# Nanobody variants against a Negativicutes terminase

The target was a terminase from Negativicutes, possibly a single domain of it.

Target sequence: MANELTKEEKAQEVYAKQQEYVETLIADGTLPKIRMITRKQRKALDKANLNYLKLPITDKRNPFAVQEDCYDWILDTVYKEHDFSNLPNNVCLVFARMTFASTYQDELAEKN

Starting nanobody, numbered sequentially like the target: EVQLVESGGGLVQAGGSLRLSCVASGITVKGRRLAWYRQPPGNERDWVATIDGDETAYADSVKGRFTVSRDNAKNTLYLQMNSLEPEDTATYYCWDEKLFIWGQGTLVTVSS

Predicted complex (target, then binder):
């Protein structure tokens, strides 16, 4: 079949490839092990209005911008002792997404 | 696998109407938080409307002209677009915030 991948299939493939690379960086010690967001940290994330799974229906913000801000918050708060400044931004955001997913996996995976 | 498939786009004169459909598979549309976004040529995606349970919300630019709704039996989300203007020209995307996925989009062109 010569069909091209859909936008969603391409995005899914890109994310999986990026996650695999990030896992190698965790394995070699470049990145810390994935942490779960603590109860105190989850409350702080909610208070900052950055938990993109719990926003009001009238929230007008671009969801990708909110998601990126959520991930930046995770890097700055959950991993505050680690220096991300020399890593590519996409690597850092994928790492933050893996952290978010470890905490909110049920909400992210809910399909029935 | 989860898919959102948009349809119903086309070329329409200013002042006209179109109804867009987003057929979902792999998720149940009933009660679910779903949204429409649009991407004008050469621009970023803009929020258009959200439905969450029985609640709806709209961007100011489309209030009174667009209506979001769902048909649970057909597992389909709709966007009724009335009084179309040339600035409504965009590719329209169905969006599931929980899974962070889009459909492939359907192009709407409004000519003057």
């Amino acid at each position: 079949m010569a069909n091209e991948l859909t936008k969603e299939e391409k995005a899914q493939e890109v994310y999986a490839k990026q996650q695999e690379y990030v896992e190698t960086l965790i394995a070699d010690g470049t990145l810390p092990k994935i942490r779960m967001i603590t109860r105190k940290q989850r409350k702080a994330l909610d208070k900052a209005n950055l938990n993109y799974l719990k926003l009001p229906i009238t929230d007008k913000r671009n969801p990708f911008a909110v998601q990126e801000d959520c991930y930046d918050w995770i890097l700055d708060t959950v991993y505050k002792e680690h220096d991300f400044s020399n890593l590519p931004n996409n690597v850092c955001l994928v790492f933050a997404r893996m952290t978010f997913a470890s905490t909110y996996q049920d909400e992210l995976a809910e399909k029935n | 696998e989860v898919q959102l498939v948009e349809s119903g786009g086309g070329l329409v004169q200013a002042g006209g109407s179109l109804r867009l459909s987003c057929v979902a598979s792999g998720i149940t549309v009933k009660g679910r938080r779903l949204a429409w976004y649009r991407q004008p040529p050469g621009n970023e995606r803009d929020w258009v409307a959200t439905i969450d349970g029985d609640e709806t919300a709209y961007a100011d630019s489309v209030k009174g002209r667009f209506t979001v709704s769902r048909d649970n039996a057909k597992n389909t989300l709709y966007l009724q677009m009335n009084s179309l203007e040339p600035e409504d020209t965009a590719t329209y995307y169905c969006w599931d915030e929980k899974l962070f996925i889009w459909g492939q989009g359907t192009l709407v062109t409004v000519s003057s």

All structures and binding effects below are model predictions, and experiments might show otherwise.

## The CDR loops and target Ile57

The first mutant put glutamate in place of binder Arg33 (CDR1) and serine in place of Glu97 (CDR3). In essence, the pair pushed predicted binding downward. Neither it nor the starting design could be placed on the target with confidence, so no contacts explained the drop. The starting design remained the parent.

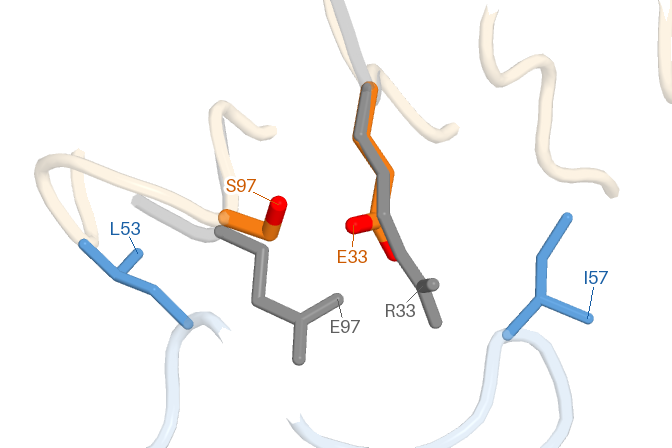
Glutamate for Arg33 and serine for Glu97 near target Leu53 and Ile57, with the old binder laid onto the new pose, old side chains gray, new ones orange and target residues blue. The close-ups each come from a single predicted structure, whose polar contacts are dashed; only those that persist from model to model count as bonds in the text.

For predicted binding, isoleucine in place of binder Arg33 together with valine in place of Ile51 (CDR2) was harmful. The binding mode was still uncertain, leaving the cause unknown. Both mutants so far had removed the positive charge at position 33, but neither had done so alone.

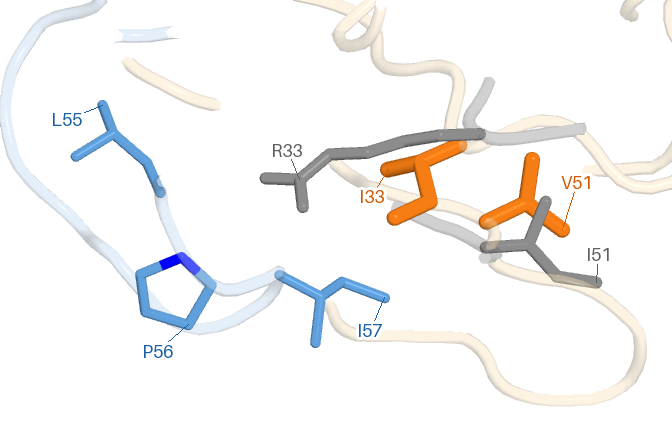
Isoleucine for Arg33 and valine for Ile51, with target Leu55, Pro56 and Ile57.

With histidine introduced in place of binder Asp52 (CDR2), modelled affinity rose sharply. A well-defined complex appeared, in which His52 only grazed Ile57 in a target loop. So light a contact did not account for the size of the gain. This mutant became the parent.

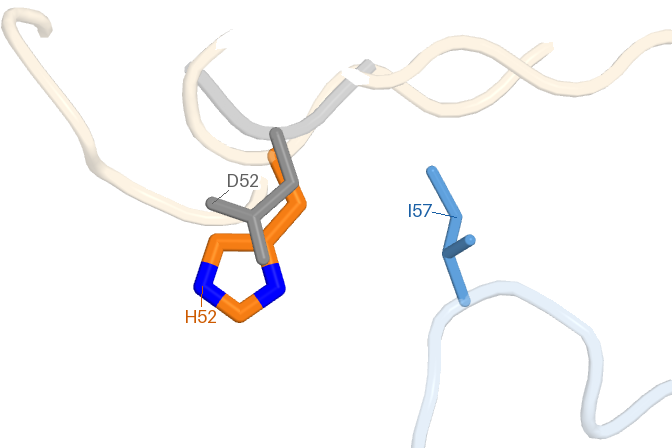
Histidine for Asp52, with target Ile57.

The next mutant tested tryptophan in place of binder His52 and asparagine in place of Phe100 (CDR3); binding dropped steeply, per the model, and the pose became unreliable. Phe100 had rested against target Tyr52, Pro63, Phe64 and Gln67, a largely hydrophobic patch that a small polar amide would probably cover poorly. Tryptophan may also have crowded target Ile57, and the two effects could not be separated.

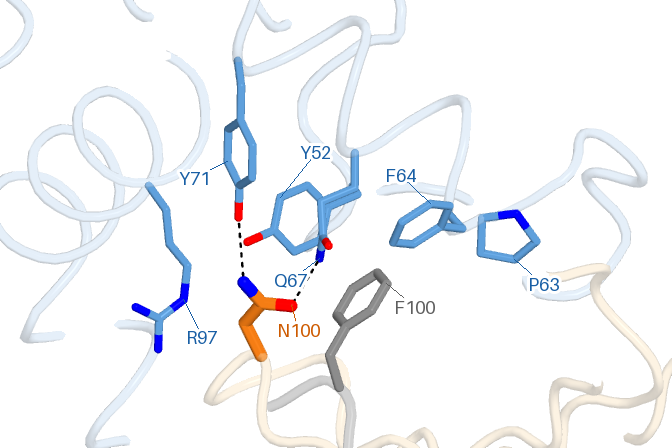
Asparagine for Phe100, with target Tyr52, Pro63, Phe64 and Gln67 among the residues drawn.

## The target's C-terminal tail and nearby loops

Histidine in place of binder Thr28 (CDR1), combined with tyrosine in place of Glu97, improved predicted affinity. His28 kept threonine's backbone-to-backbone hydrogen bond and packing with target Lys111. Glu97 had lain against target Pro63, whereas Tyr97 brushed both Pro63 and Tyr52. Elsewhere, binder Lys98 gained a hydrogen bond to the backbone of target Asn112. An aromatic ring may have suited the hydrophobic patch better than a carboxylate, though neither replacement was tested alone. Both were carried into the new parent.

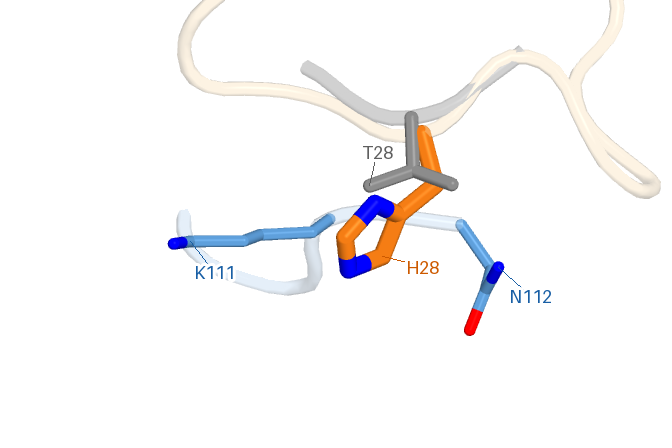
Histidine for Thr28, with target Lys111 and Asn112.

According to the model, glutamine in place of binder Arg32 (CDR1) probably impaired recognition of the target severely. Arginine had hydrogen-bonded to the backbone of target Glu110 and Lys111 and packed against Lys111 and Asn112. With glutamine, no dependable pose remained. The shorter, neutral side chain presumably could not reproduce the way a guanidinium group engages several backbone carbonyls at once.

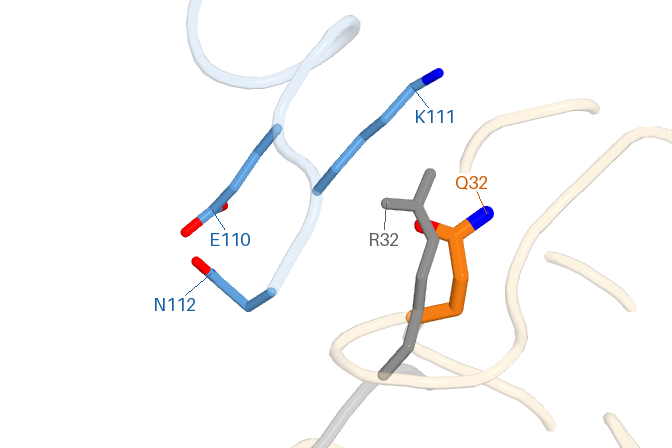
Glutamine for Arg32, with target Glu110, Lys111 and Asn112.

Tryptophan in place of binder Ala57 (CDR2) drove predicted binding far downward. The alanine methyl group had sat against target Ile57, and the mutant had no well-defined position on the target. This close approach probably left too little room for an indole ring.

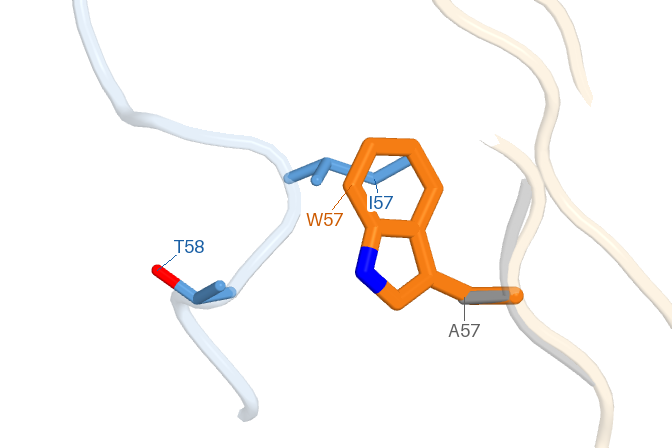
Tryptophan for Ala57 near target Ile57 and Thr58, with the mutant laid onto the parent's pose.

For modelled binding, lysine in place of binder Arg32 with tryptophan in place of Tyr97 was very harmful. The nanobody shifted on the target. Trp97 packed against target Tyr52, Leu55 and Pro63, binder Trp102 met Pro63, and binder Tyr37 formed a hydrogen bond to the backbone of target Arg61. However, Lys32 merely grazed target Asn112, and binder His28 and Lys30 lost their hold on Lys111 and Asn112. The added packing apparently did not make up for releasing the tail, although either replacement could have caused the shift.

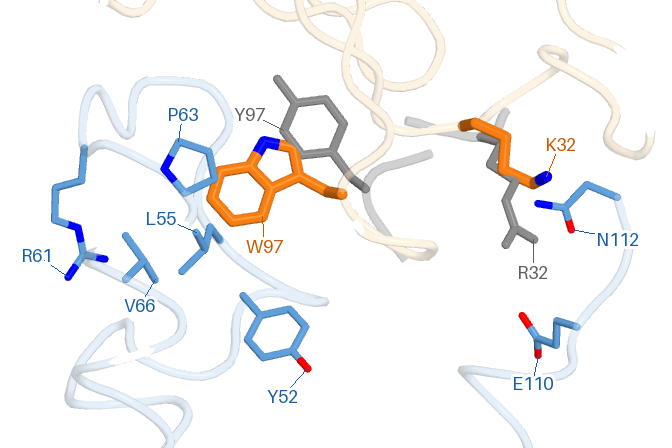
Tryptophan for Tyr97 and lysine for Arg32, with target residues including Tyr52, Leu55, Pro63, Glu110 and Asn112.

With lysine introduced in place of binder Arg33 and aspartate in place of His52, predicted affinity rose. Lys33 preserved arginine's hydrogen bond to the backbone of target Leu55, and Asp52 packed against target Ile57 more fully than histidine had. Binder Arg32 stopped packing against target Lys111. These modest changes did not clearly explain the gain. Since aspartate was the starting residue, the earlier benefit of histidine evidently depended on the surrounding sequence. This mutant became the parent.

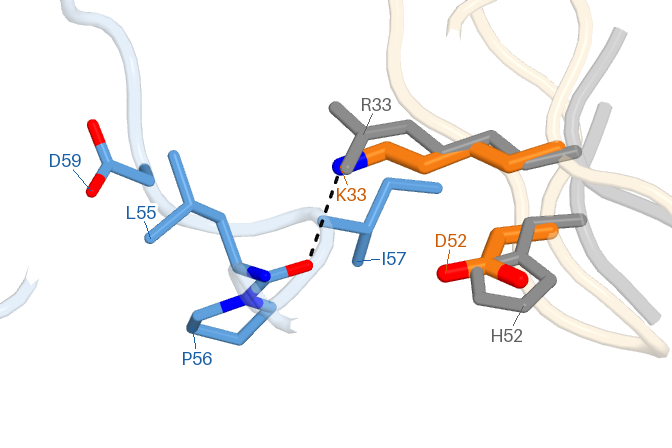
Lysine for Arg33 and aspartate for His52, with target Leu55, Pro56, Ile57 and Asp59.

Threonine was then tested in place of binder Arg32; binding fell heavily in the model. In this parent, arginine hydrogen-bonded to the backbone of target Glu110, Lys111 and Asn112 and packed against Asn112. Threonine was probably too short to reach these groups, and the complex lost its defined arrangement.

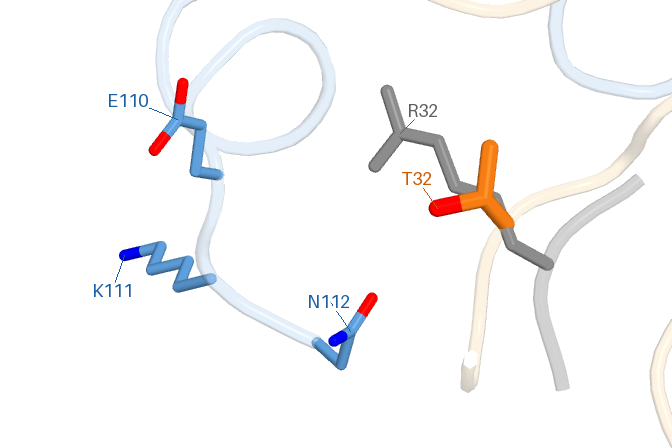
Threonine for Arg32, with target Glu110, Lys111 and Asn112.

## The target's hydrophobic surfaces and their margins

Tryptophan in place of binder Ile51 greatly weakened predicted affinity. Neither residue made steady contact with the target, so the contacts offered no explanation. This position usually faces into a nanobody's fold, and a bulky ring there may have disturbed the neighbouring CDR2 residues that met target Ile57.

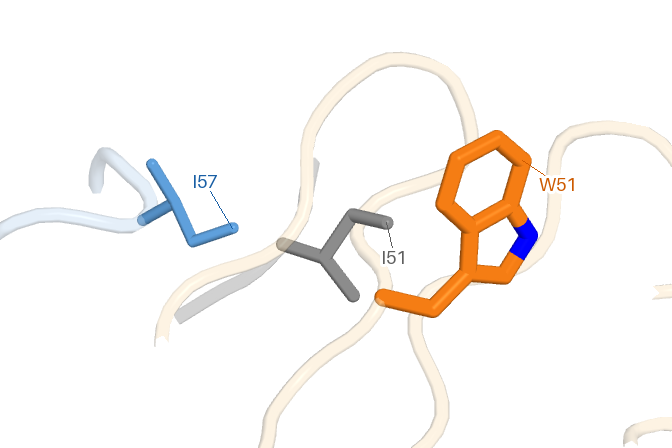
Tryptophan for Ile51, with target Ile57.

Per the model, isoleucine in place of binder Phe100 probably impaired recognition to a large degree. Isoleucine still touched target Tyr52, Phe64 and Gln67, but not Pro63. Binder Tyr97 also lost Pro63 and binder Glu55 lost target Ile57, while binder Tyr37 moved against Pro63. Hydrophobicity alone thus seemed insufficient, and the broad, flat phenyl ring probably fitted the patch better than a branched chain.

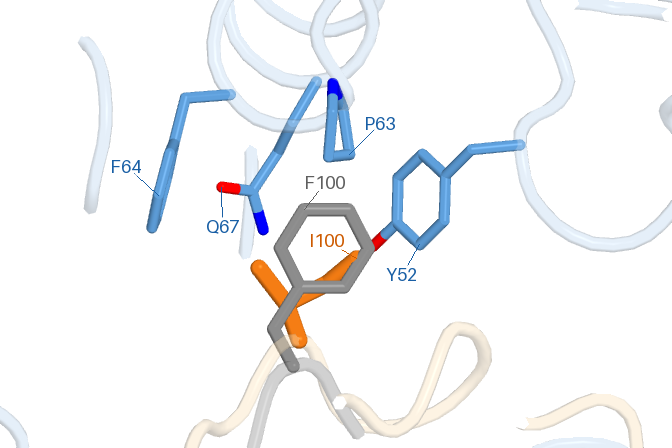
Isoleucine for Phe100, with target Tyr52, Pro63, Phe64 and Gln67.

Glutamate in place of binder His28 moved predicted binding essentially nowhere. Like threonine and histidine before it, glutamate packed against target Lys111 and shared a backbone-to-backbone hydrogen bond with it. A main-chain bond needs no particular side chain, which may explain the tolerance. The parent kept His28.

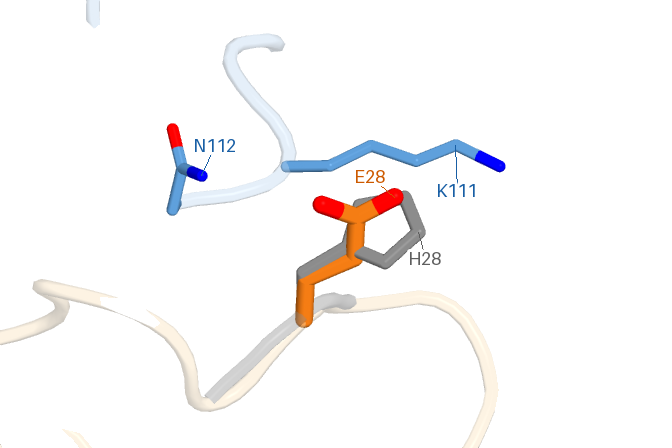
Glutamate for His28, with target Lys111 and Asn112.

For predicted binding, leucine in place of binder Lys98 with glutamate in place of Leu99, both in CDR3, was highly detrimental. The mutant could not be positioned reliably. Lys98 had packed against target Leu53, Glu107 and Leu108, hydrogen-bonded to the backbone of Glu107 and Asn112, and formed a salt bridge with Glu110. Leu99 had only brushed target Leu108. Leucine could supply none of lysine's polar side-chain interactions, and the new glutamate may have been repelled by the nearby target acids.

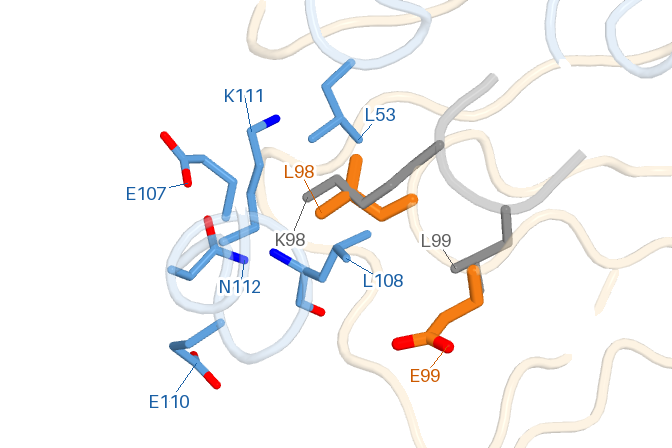
Leucine for Lys98 and glutamate for Leu99, with target residues including Leu53, Glu107, Leu108 and Glu110.

## Contacts across the CDR loops

With serine introduced in place of binder Arg32 and alanine in place of Ile51, computed affinity fell sharply, and no clear binding mode survived. Serine was presumably too short for arginine's hydrogen bonds to the target's tail. Ile51 had no steady target contact to lose, although alanine might have loosened the packing beneath CDR2.

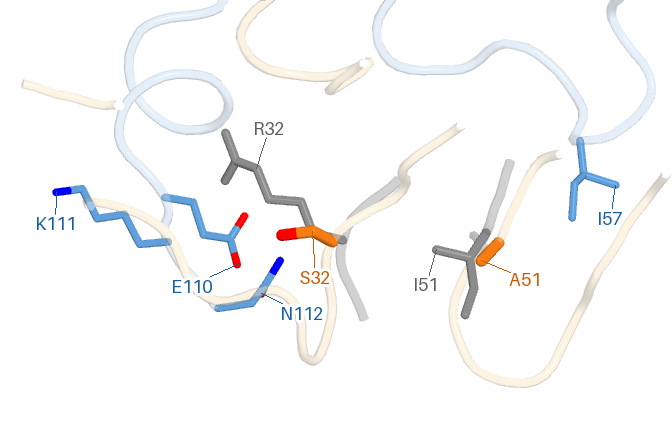
Serine for Arg32 and alanine for Ile51, with target Ile57, Glu110, Lys111 and Asn112.

Another mutant tested glutamate in place of binder Ile27 (CDR1) and tyrosine in place of Arg32; binding dropped markedly, per the model, and the pose was uncertain. Ile27 had only skimmed target Lys111, whereas Arg32 had bonded along the tail's backbone. Tyrosine offered length but neither the charge nor the multiple hydrogen-bond donors of arginine. That loss was a plausible cause, though Glu27 may have contributed.

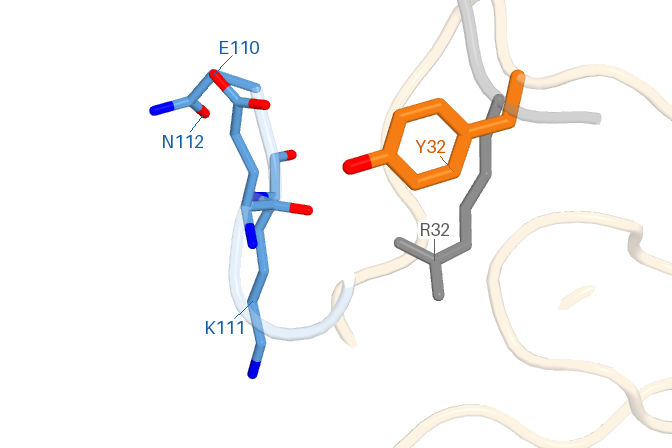
Tyrosine for Arg32, with target Glu110, Lys111 and Asn112.

Asparagine in place of binder Thr56 and arginine in place of Ala57, both in CDR2, strongly weakened predicted affinity. Thr56 had lightly touched target Ile57 and Ala57 had packed against it, but the mutant lacked a dependable pose. As with tryptophan earlier, a large side chain at binder position 57 may not have fitted, although the asparagine's share was unknown.

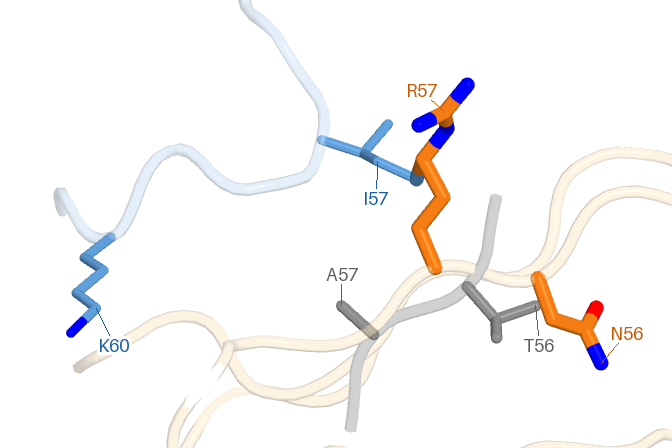
Arginine for Ala57 and asparagine for Thr56, with target Ile57 and Lys60.

In the model, phenylalanine in place of binder Tyr97 with glycine in place of Lys98 probably impaired recognition severely, and the binding mode became unclear. Phenylalanine retained the ring that had lain against target Pro63. Glycine removed the entire side chain that had bridged to target Glu110 and packed against Leu53, Glu107 and Leu108, making it the likelier, though unproven, cause.

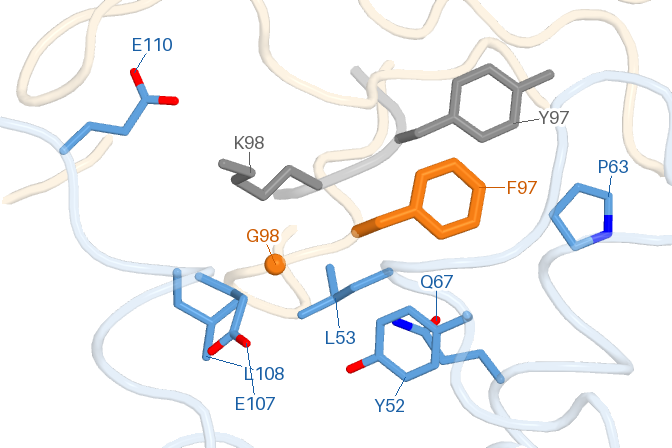
Glycine for Lys98 and phenylalanine for Tyr97, with target residues including Leu53, Pro63, Glu107 and Glu110.

Threonine in place of binder Arg32 with tyrosine in place of Phe100 pushed predicted binding far downward, again without a reliable pose. Thr32 alone had already had this effect on the same parent, presumably by releasing the target's tail. The mutant therefore did not reveal whether the patch around target Phe64 could accommodate tyrosine's hydroxyl group.

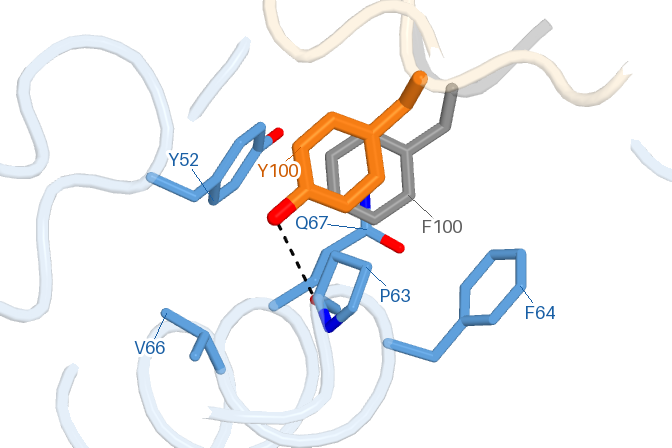
Tyrosine for Phe100, with target Tyr52, Pro63, Phe64, Val66 and Gln67.

## The interface as a whole

The best design was the parent formed when Lys33 and Asp52 were introduced. It differed from the start by histidine in place of Thr28, lysine in place of Arg33 and tyrosine in place of Glu97. It had a confidently modelled interface and was predicted to bind far better than the starting nanobody.

Final sequence: EVQLVESGGGLVQAGGSLRLSCVASGIHVKGRKLAWYRQPPGNERDWVATIDGDETAYADSVKGRFTVSRDNAKNTLYLQMNSLEPEDTATYYCWDYKLFIWGQGTLVTVSS

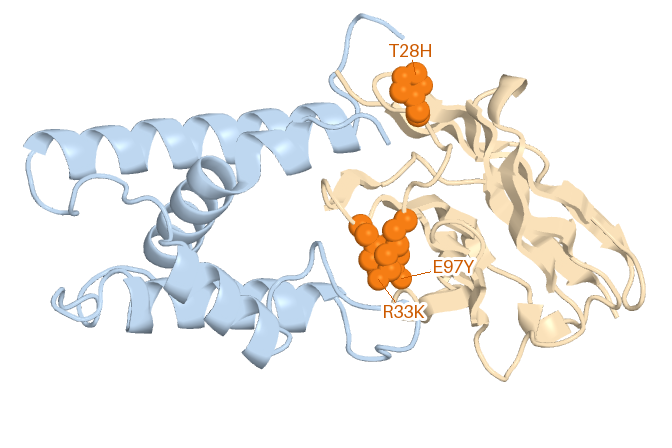
The final complex, with the target pale blue, the binder pale orange and side chains that differ from the start as orange spheres.

At the target's tail, the predictions favored long, positively charged hydrogen-bond donors. Binder Arg32 engaged the backbone from Glu110 to Asn112, and every mutant lacking it fared much worse, including one with lysine. Binder Lys98 added a salt bridge to target Glu110 and bonds to the target backbone, though it was only replaced in pairs. Binder positions 28 and 30 bonded through their main chains, and position 28 tolerated varied side chains.

On the patch formed by target Tyr52, Pro63, Phe64 and Gln67, the predictions favored aromatic rings, with phenylalanine at binder position 100 supported by Trp95, Tyr97 and framework Trp102. At the target's Leu55 to Ile57 loop, they favored lysine or arginine at binder position 33 to bond with the backbone, and a small residue at binder position 57, which surrounded target Ile57 together with Thr50, Asp52 and Glu55. They argued against bulk at binder positions 51 and 57, a non-aromatic residue at 100, and any gain in packing that came at the cost of the hydrogen bonds to the tail.